Learning what a UspA domain wants from a nanobody, one change at a time

The target here is a UspA domain-containing protein from an unclassified Acidobacteriota species, and the binder is a nanobody. Structures and verdicts alike were computed: each design was judged on a predicted model of the complex, and nothing was measured. Whether any of these nanobodies really binds is unknown.

Target sequence: MKKAPKKILVSLKQASDAGELINLARHVAAPGARITALHVVEVPAATPLGAEDRALDAPAEAVERAVKKLARKHRGVKIAVRLLRARHAGKAIADELKEGKFDLAVMSYHHKRSLAELLLGTTASYLAKHAPCRLLMSVPPRR

Starting nanobody: EVQLVESGGGVVQPGGSLRLSCVASRIAVSTLEPAWYRQTPGNQRDWLATILSSGALTYADSVKGRFTVSRDNAKNTVYLQMNSLRPEDTALYYCRDIHSVYWGQGTLVTVSS

This is the structural model for those sequences.
């Protein structure tokens, strides 16, 4: 039997995913587990990595607020938020998983509707190939 | 919680010099890629200089040759040495790790004739 995870990273692309994904993490977590909700601000190559850009940074503020609200609601579990700026979200998440020695990564997969979207790489595709630990992916039903 | 705290701002005359400090707590500054920024009212913060993890130093064109960024790991401190100051260098100055989304309170530099 595999041990329940003690150190879980929840990858949040957007604030609206926080409730579902954190609840999934809570349900599979070992007693006393730590949950880290990570949001990566993906900075395009044309923008210096350190440059302030409110259009890029504002979604991170929304994710932080949503996670802090859930952490207050679920005081019996250790939930922290981490915000990170990087060039490539998938790589940044994989590096965090490795360096932090996480047992489980939790993320959402959002269906693509166009051929161009299907041909583009996704954070999910990258992590399915490169994650150093188990990956739990929530896939919402198609309409 | 990682904090970078700016200090050393003040009033100087044009052509003068000033050294700003950025002290890290709860983490060794050697593990960061610290950067300096400045902000005038109504504007976003402009990037000025970064110490990359490789040790390489990068500067914005507007300050290249006048400003020098450095790090003292023993004091857990990053410095910005500002020389040949101009009135347009008047701003609130911030220090931040380039991977962070959080800002300190900043330190005010006023260059007035």
């Amino acid at each position: 039997m595999k041990k329940a995870p003690k150190k879980i990273l929840v990858s949040l692309k957007q604030a609206s995913d926080a409730g579902e994904l954190i609840n999934l993490a809570r349900h599979v977590a070992a007693p006393g587990a730590r949950i880290t909700a990570l949001h990566v601000v993906e900075v395009p190559a044309a923008t210096p990595l350190g440059a302030e850009d409110r259009a890029l940074d504002a979604p991170a503020e929304a994710v932080e607020r949503a996670v802090k609200k859930l952490a207050r609601k679920h005081r019996g579990v250790k939930i922290a938020v981490r915000l990170l700026r990087a060039r490539h979200a998938g790589k940044a998440i994989a590096d965090e998983l490795k360096e932090g020695k996480f047992d489980l990564a939790v993320m959402s997969y959002h269906h693509k509707r166009s051929l161009a979207e299907l041909l583009l790489g996704t954070t999910a595709s990258y992590l399915a190939k490169h994650a150093p630990c188990r990956l739990l992916m929530s896939v919402p039903p198609r309409r | 919680e990682v904090q970078l705290v700016e200090s050393g701002g003040g009033v100087v005359q044009p052509g003068g010099s000033l050294r700003l400090s950025c002290v890290a707590s709860r983490i060794a500054v050697s593990t960061l890629e610290p950067a300096w920024y400045r902000q005038t009212p109504g504007n976003q913060r402009d990037w000025l200089a970064t110490i990359l993890s490789s040790g390489a130093l990068t500067y914005a064109d507007s300050v290249k040759g006048r400003f020098t960024v450095s790090r003292d790991n023993a004091k857990n401190t990053v410095y910005l040495q500002m020389n040949s100051l101009r009135p347009e260098d008047t701003a609130l100055y911030y220090c931040r790790d380039i991977h962070s989304v959080y800002w300190g309170q900043g330190t005010l530099v006023t260059v007035s004739s």

Numbering ran sequentially along each chain, so the nanobody numbers do not follow the usual antibody schemes.

In the starting model, the nanobody sat across three neighboring pieces of the target: a loop from P48 to E52, a helix carrying D57, A60, E61 and E64, and a strand with L83, L84 and R85. Much of the work fell to CDR3. There, I98 rested against L49 and G50 of the loop, while H99 hydrogen-bonded to the backbone of R85 through both its own backbone and its side chain. V101 lay against L83 and R85, and Y102 reached the helix, touching L83 and hydrogen-bonding to E64. R96 hydrogen-bonded to the backbone of G50, but its positive charge sat close to that of R85. The framework helped too: Y37 held G50, R45 paired its positive charge with the negative E52, and Q44 and W103 also leaned on E52.

The first design made two changes in CDR3, I98L and H99R. In this model, the pair appears to leave the binder much worse at binding the target. The parent's I98 had covered L49 and G50, and its H99 had held the backbone of R85. With both replaced, the model offered no dependable placement, so the new contacts cannot be read. One likely problem is that arginine at 99 brought a positive charge up to R85, which is also positive. The parent stayed as it was.

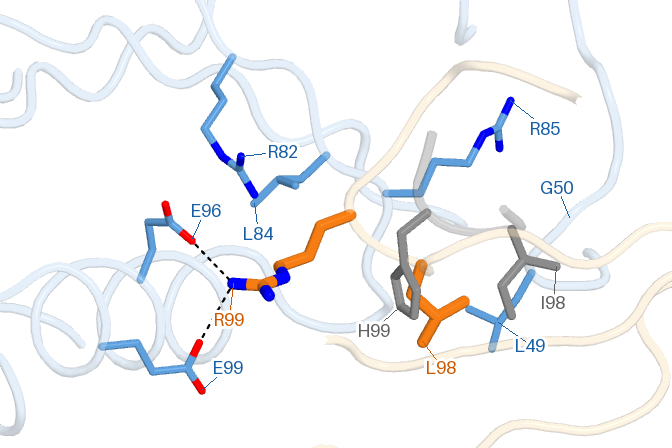
Close-up of I98L and H99R near L49, G50, L84 and R85 of the target, with the old side chains in gray, the new ones in orange and the target's residues in blue. Here and below, any dashes link polar atoms that lie close in one sampled model; some don't hold up in repeat predictions, and the text doesn't count them.

The next design combined H99L with V101E, again in CDR3. Following these changes, this binder is predicted to bind the target far less tightly. H99 had been hydrogen-bonded to R85, and V101 had rested on L83 and R85. No trustworthy pose came back. Leucine's side chain cannot hydrogen-bond, so the loss of that link to R85 may be part of the story, though V101E also swapped a greasy residue for an acid. The two effects cannot be separated, and the parent was kept.

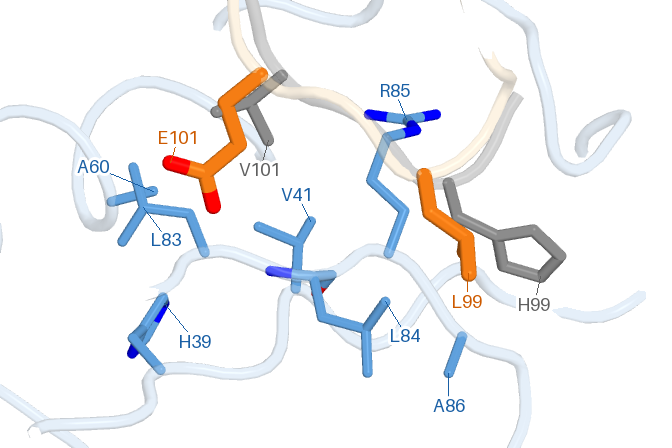
Close-up of H99L and V101E, the variant laid onto the earlier design's pose, with L83, L84 and R85 of the target among the residues drawn.

Then came three CDR3 changes together: I98V, H99Q and Y102M. The variant carrying them binds the target much worse, probably. In the parent these residues touched the loop, the strand and the helix in turn, and the model could not settle on where their replacements went. Methionine has no hydroxyl with which to hydrogen-bond to E64, which may have hurt, but three changes at once leave the blame shared. The parent stood.

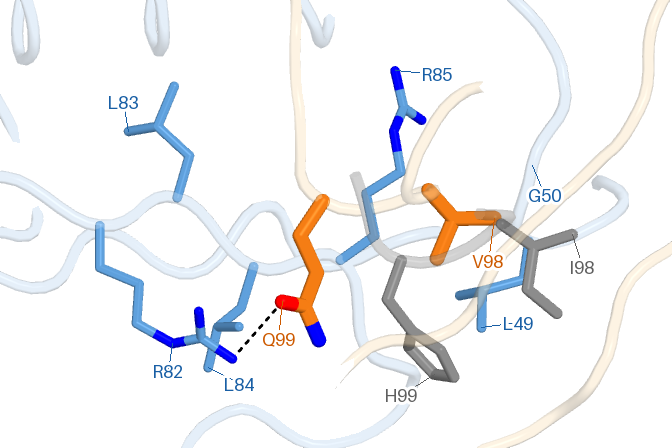
Close-up of I98V and H99Q near L49, G50, L84 and R85 of the target.

The following design took E33D in CDR1, T58D in CDR2 and V101H in CDR3. In terms of binding the target, this trio presumably makes the binder far superior to the parent. Neither 33 nor 58 had a steady contact with the target before or after, so the contacts do not show what those two changes did. At 101, valine's contacts with L83 and R85 gave way to a histidine that lay against E61 and E64 and hydrogen-bonded to E64. A polar side chain probably suits that acidic helix better than valine does. The whole pose also shifted: W47 now covered P48, G50 and A51, while R96 lost its bond to G50 and moved away from R85. All three changes were carried forward, making this the new parent.

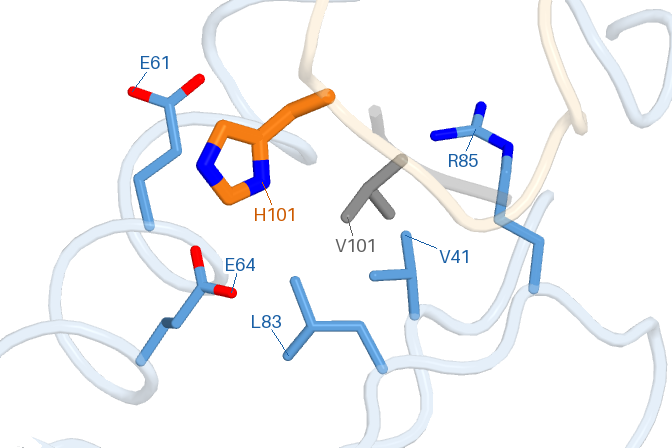
Close-up of V101H, with E61, E64, L83 and R85 of the target among the residues drawn.

On that new parent, T50S in CDR2 was paired with I98Y in CDR3. Modeling suggested that, upon these changes, the binder lost much of its affinity for the target. T50 had only grazed G50, while I98 was now touching L49, G50 and R85. The variant's position could not be modelled with any confidence. Tyrosine is much bulkier than isoleucine and may simply have been too large for that spot, although T50S came along with it. The parent was unchanged.

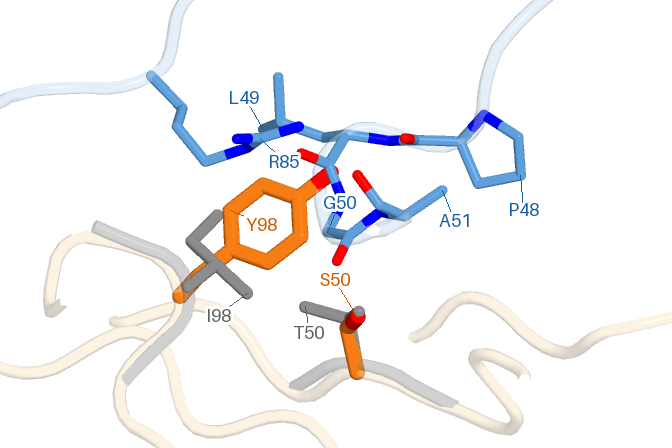
Close-up of T50S and I98Y, the variant laid onto the earlier design's pose, near L49, G50 and R85 of the target.

Next, both CDR3 histidines became tyrosines, H99Y and H101Y. Together, these changes within the binding region are predicted to disfavor binding to the target strongly. H99 had been resting on L84 and R85 and hydrogen-bonding to the backbone of R85, and H101 had been holding E61 and E64. The new arrangement was too uncertain to interpret. Tyrosine can hydrogen-bond as well, so extra bulk is the likelier difficulty, at one position or both. The parent remained.

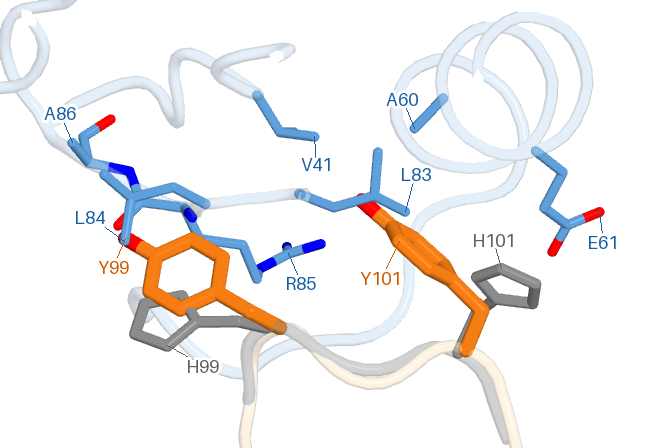
Close-up of H99Y and H101Y, the variant laid onto the earlier design's pose, with E61, L84 and R85 of the target among the residues drawn.

Another CDR3 trio followed: R96M, I98Q and Y102F. In this model, it appears to leave the binder much worse at binding the target. R96 had by now only a glancing contact with G50, I98 still covered the loop and R85, and Y102 was hydrogen-bonded to E64 and K68. Again the contacts of the variant could not be read. Phenylalanine keeps tyrosine's ring but loses the hydroxyl, so those polar links would go, which may have counted alongside the other two changes. The parent held.

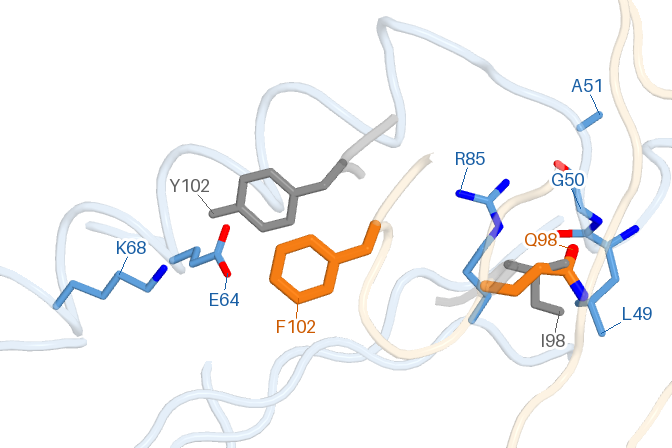
Close-up of I98Q and Y102F, the variant laid onto the earlier design's pose, near L49, G50, E64 and K68 of the target.

The next design brought two tyrosines together, I98Y and H101Y. Following these changes, this binder is expected to bind the target far less tightly. They replaced the isoleucine on L49, G50 and R85 and the histidine on E61 and E64, and the model gave no reliable view of what took their place. Two larger rings may have crowded CDR3, though neither was tested alone. The parent carried on.

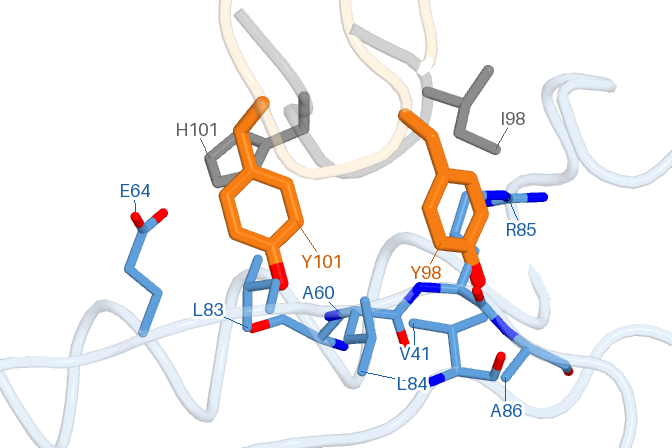
Close-up of I98Y and H101Y, the variant laid onto the earlier design's pose, with E64, L83 and R85 of the target among the residues drawn.

After that came I98L with Y102P. The variant binds the target much worse, probably. This time the contacts were readable. L98 still touched G50 and R85 but no longer L49, and P102 had no steady contact where Y102 had bonded to E64 and K68. The pose moved, and the R45 pairing with E52 was lost, even as D33 gained a hydrogen bond to the backbone of R85 and L52 settled on L49 and R85. Proline cannot replace tyrosine's polar reach, which probably contributed. The parent was retained.

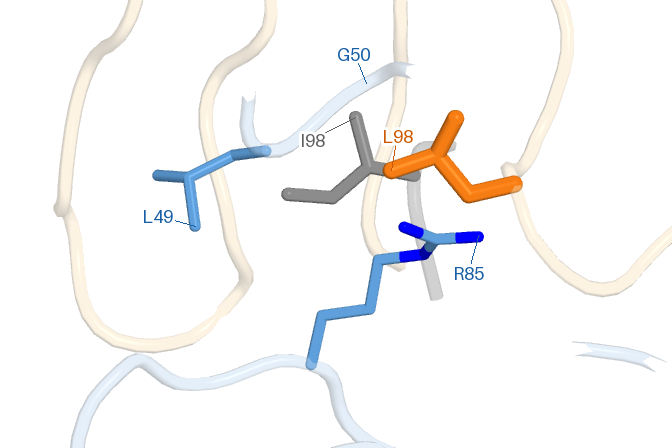
Close-up of I98L near L49, G50 and R85 of the target.

The design after that changed L52F in CDR2 and R96K in CDR3. In terms of binding the target, the two together presumably make the binder superior to the parent. L52 had barely met L49, whereas F52 lay firmly against it. K96 kept the positive charge but made no steady contact, and I98 let go of R85. The larger, aromatic phenylalanine probably covers greasy L49 better, though the share owed to R96K is unknown. Both changes were carried forward into a new parent.

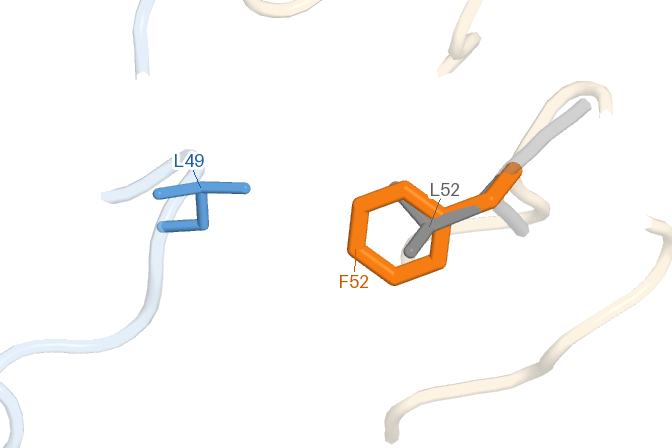
Close-up of L52F beside L49 of the target.

Two leucines came next, I98L and H99L. Modeling suggested that, upon these changes, the binder lost much of its affinity for the target. I98 had been on L49 and G50, and H99 on L84 and R85 with its bond to the R85 backbone. The modelled placement was not dependable. As before, leucine at 99 cannot make that hydrogen bond, a plausible cost that is still entangled with the change at 98. The parent stayed.

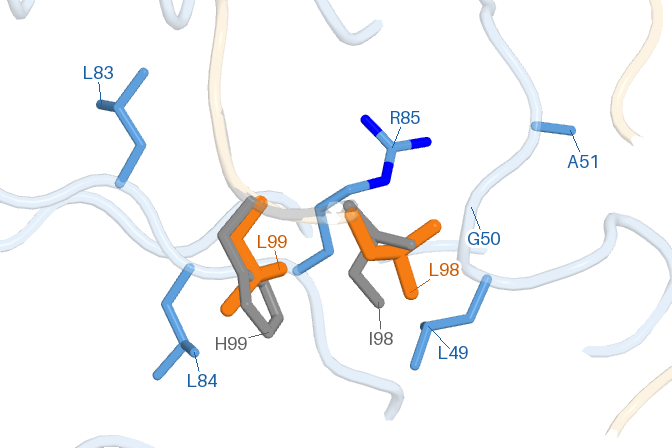
Close-up of I98L and H99L, the variant laid onto the earlier design's pose, near L49, G50, L84 and R85 of the target.

The next design joined A28T in CDR1 to H99R and H101I in CDR3. This combination is predicted to disfavor binding to the target strongly. A28 had no steady contact, while H99 was engaged with L84 and R85, and H101 with E61 and E64. No confident arrangement emerged to show the replacements. Arginine beside R85 again suggests repulsion between like charges, but the change at 101 may have mattered too. The parent was kept.

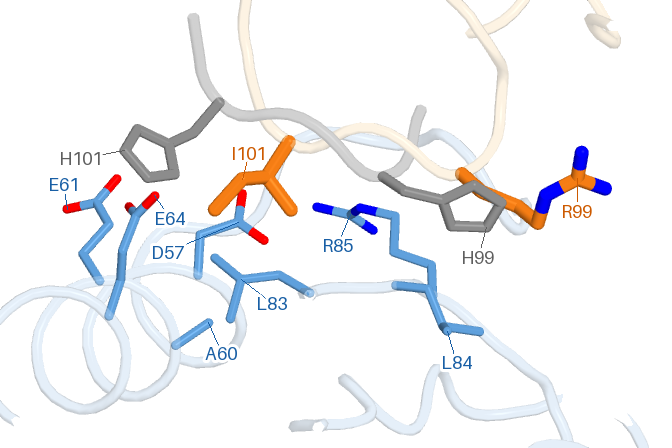
Close-up of H99R and H101I, with E61, E64, L84 and R85 of the target among the residues drawn.

Then F52L, H101K and Y102G were made together. In this model, they appear to leave the binder worse at binding the target. L52 still touched L49, and K101 formed a salt bridge with E61 in place of histidine's contacts with E61 and E64. G102, however, touched nothing steadily, where Y102 had met E64 and K68. The pose shifted, and Y37 lost its packing against G50. With no side chain, glycine could not replace tyrosine's contacts, and the new salt bridge apparently did not make up the difference. The parent stood.

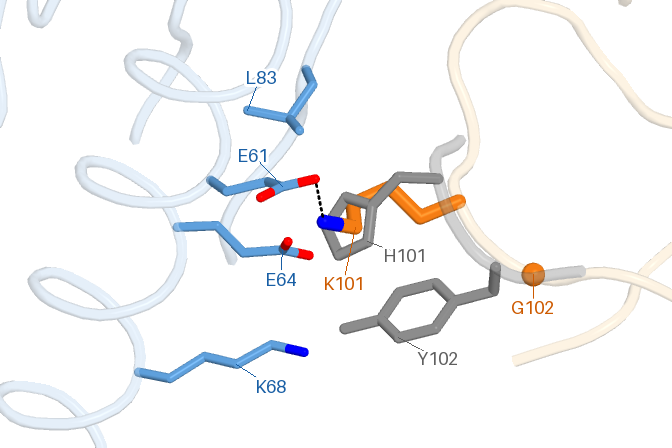
Close-up of H101K and Y102G near E61, E64, K68 and L83 of the target.

Another design paired F52I in CDR2 with Y102S in CDR3. Following these changes, this binder is predicted to bind the target far less tightly. I52 kept L49 and added R85, and I98 regained R85 as well, so the loop side looked well covered. S102, though, had no steady contact with the helix. Serine does carry a hydroxyl, but it is much shorter than tyrosine and probably could not reach E64 or K68. The parent was unchanged.

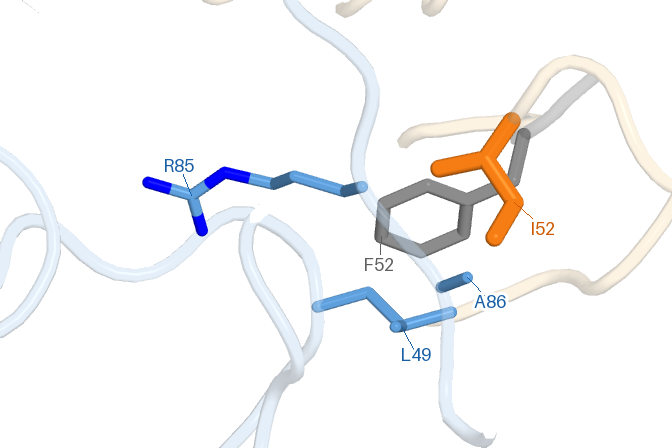
Close-up of F52I, the old binder laid onto the new pose, near L49, R85 and A86 of the target.

Two tryptophans followed, F52W and H101W. The variant binds the target much worse, probably. F52 had been resting on L49, and H101 had been touching E61 and E64. The model gave no firm placement for either tryptophan. Both are larger than what they replaced, so crowding is a fair guess, without saying at which position. The parent remained.

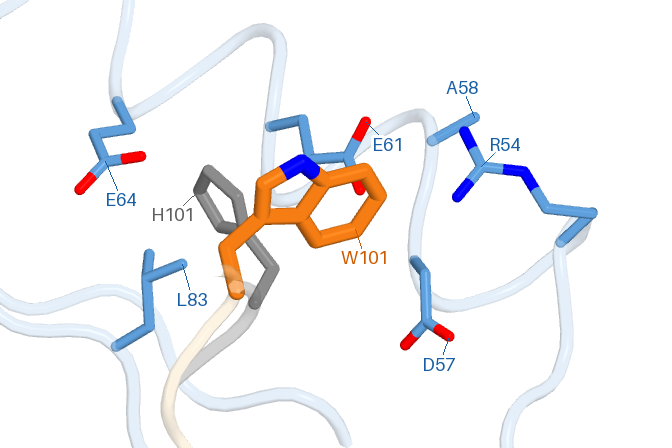
Close-up of H101W, the variant laid onto the earlier design's pose, with D57, E61, E64 and L83 of the target among the residues drawn.

Next came A56G in CDR2 with H99R in CDR3. In terms of binding the target, the pair presumably makes the binder far inferior to the parent. A56 had no steady contact to lose, whereas H99 was in the thick of L84 and R85. The variant's own contacts could not be made out. The positive charge placed near R85 is the more obvious suspect, though a glycine can also loosen a loop. The parent held.

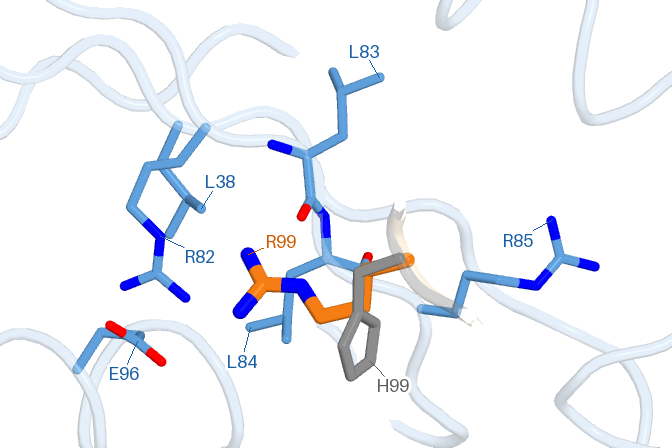
Close-up of H99R, the variant laid onto the earlier design's pose, with L84 and R85 of the target among the residues drawn.

The following design took A56K in CDR2 and H101L in CDR3. Modeling suggested that, upon these changes, the binder gained affinity for the target. K56, like A56, had no steady contact, so its part is unexplained. H101 had touched E61 and E64 and hydrogen-bonded to E64. L101 gave that bond up and settled against D57, E61 and L83. Leucine's greasy side chain probably suits L83, and that may outweigh the lost hydrogen bond. Both changes were carried forward.

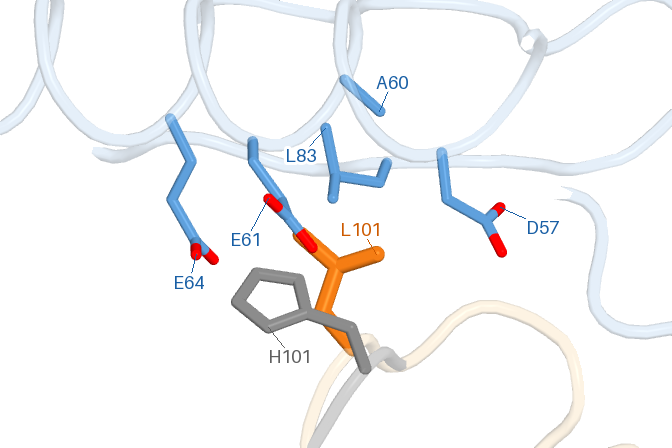
Close-up of H101L near D57, E61, E64 and L83 of the target.

That design was the best of the series, predicted to bind far better than the starting nanobody. It differed from the start by E33D, L52F, A56K, T58D, R96K and V101L.

Final nanobody: EVQLVESGGGVVQPGGSLRLSCVASRIAVSTLDPAWYRQTPGNQRDWLATIFSSGKLDYADSVKGRFTVSRDNAKNTVYLQMNSLRPEDTALYYCKDIHSLYWGQGTLVTVSS

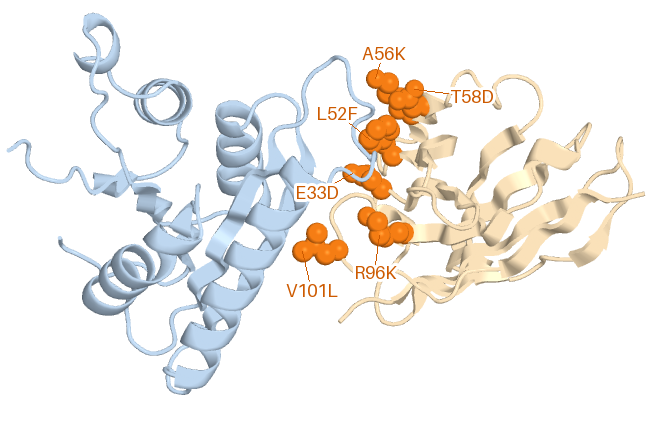
The whole final complex, with the target in pale blue, the binder in pale orange and the side chains that differ from the start shown as orange spheres.

So what does this target seem to want? On the loop from P48 to E52, the predictions favor a greasy, aromatic cover: W47 over P48, G50 and A51, and F52 on L49, with Y37 holding G50. Leucine, isoleucine and tryptophan at 52 all appeared in designs that lost to phenylalanine, though always with other changes. E52 wants a positive partner, and R45 supplies it, with W103 alongside. These framework residues were never varied, so their value is read from contacts alone.

At 98, keep isoleucine. Leucine, valine, tyrosine and glutamine all came in losing designs, never alone. At 99, keep histidine, which sits on L84 and R85 and hydrogen-bonds to the backbone of R85. Arginine, leucine, glutamine and tyrosine all fared badly in company, and arginine, which lost every time, is the one to avoid most, being a positive charge beside another.

Position 101 is where change paid. Histidine came in with one improvement and leucine with a further one, so a medium-sized side chain that can lie against L83 and the helix is favored. Glutamate, tyrosine, tryptophan, isoleucine and lysine there all belonged to losing designs. At 102, leave tyrosine alone: every replacement was in a losing design, although the final model no longer shows it as a clear contact. Lastly, the changes at 33, 56, 58 and 96 rode along with improvements without steady contacts of their own, so they are worth testing singly before anyone relies on them.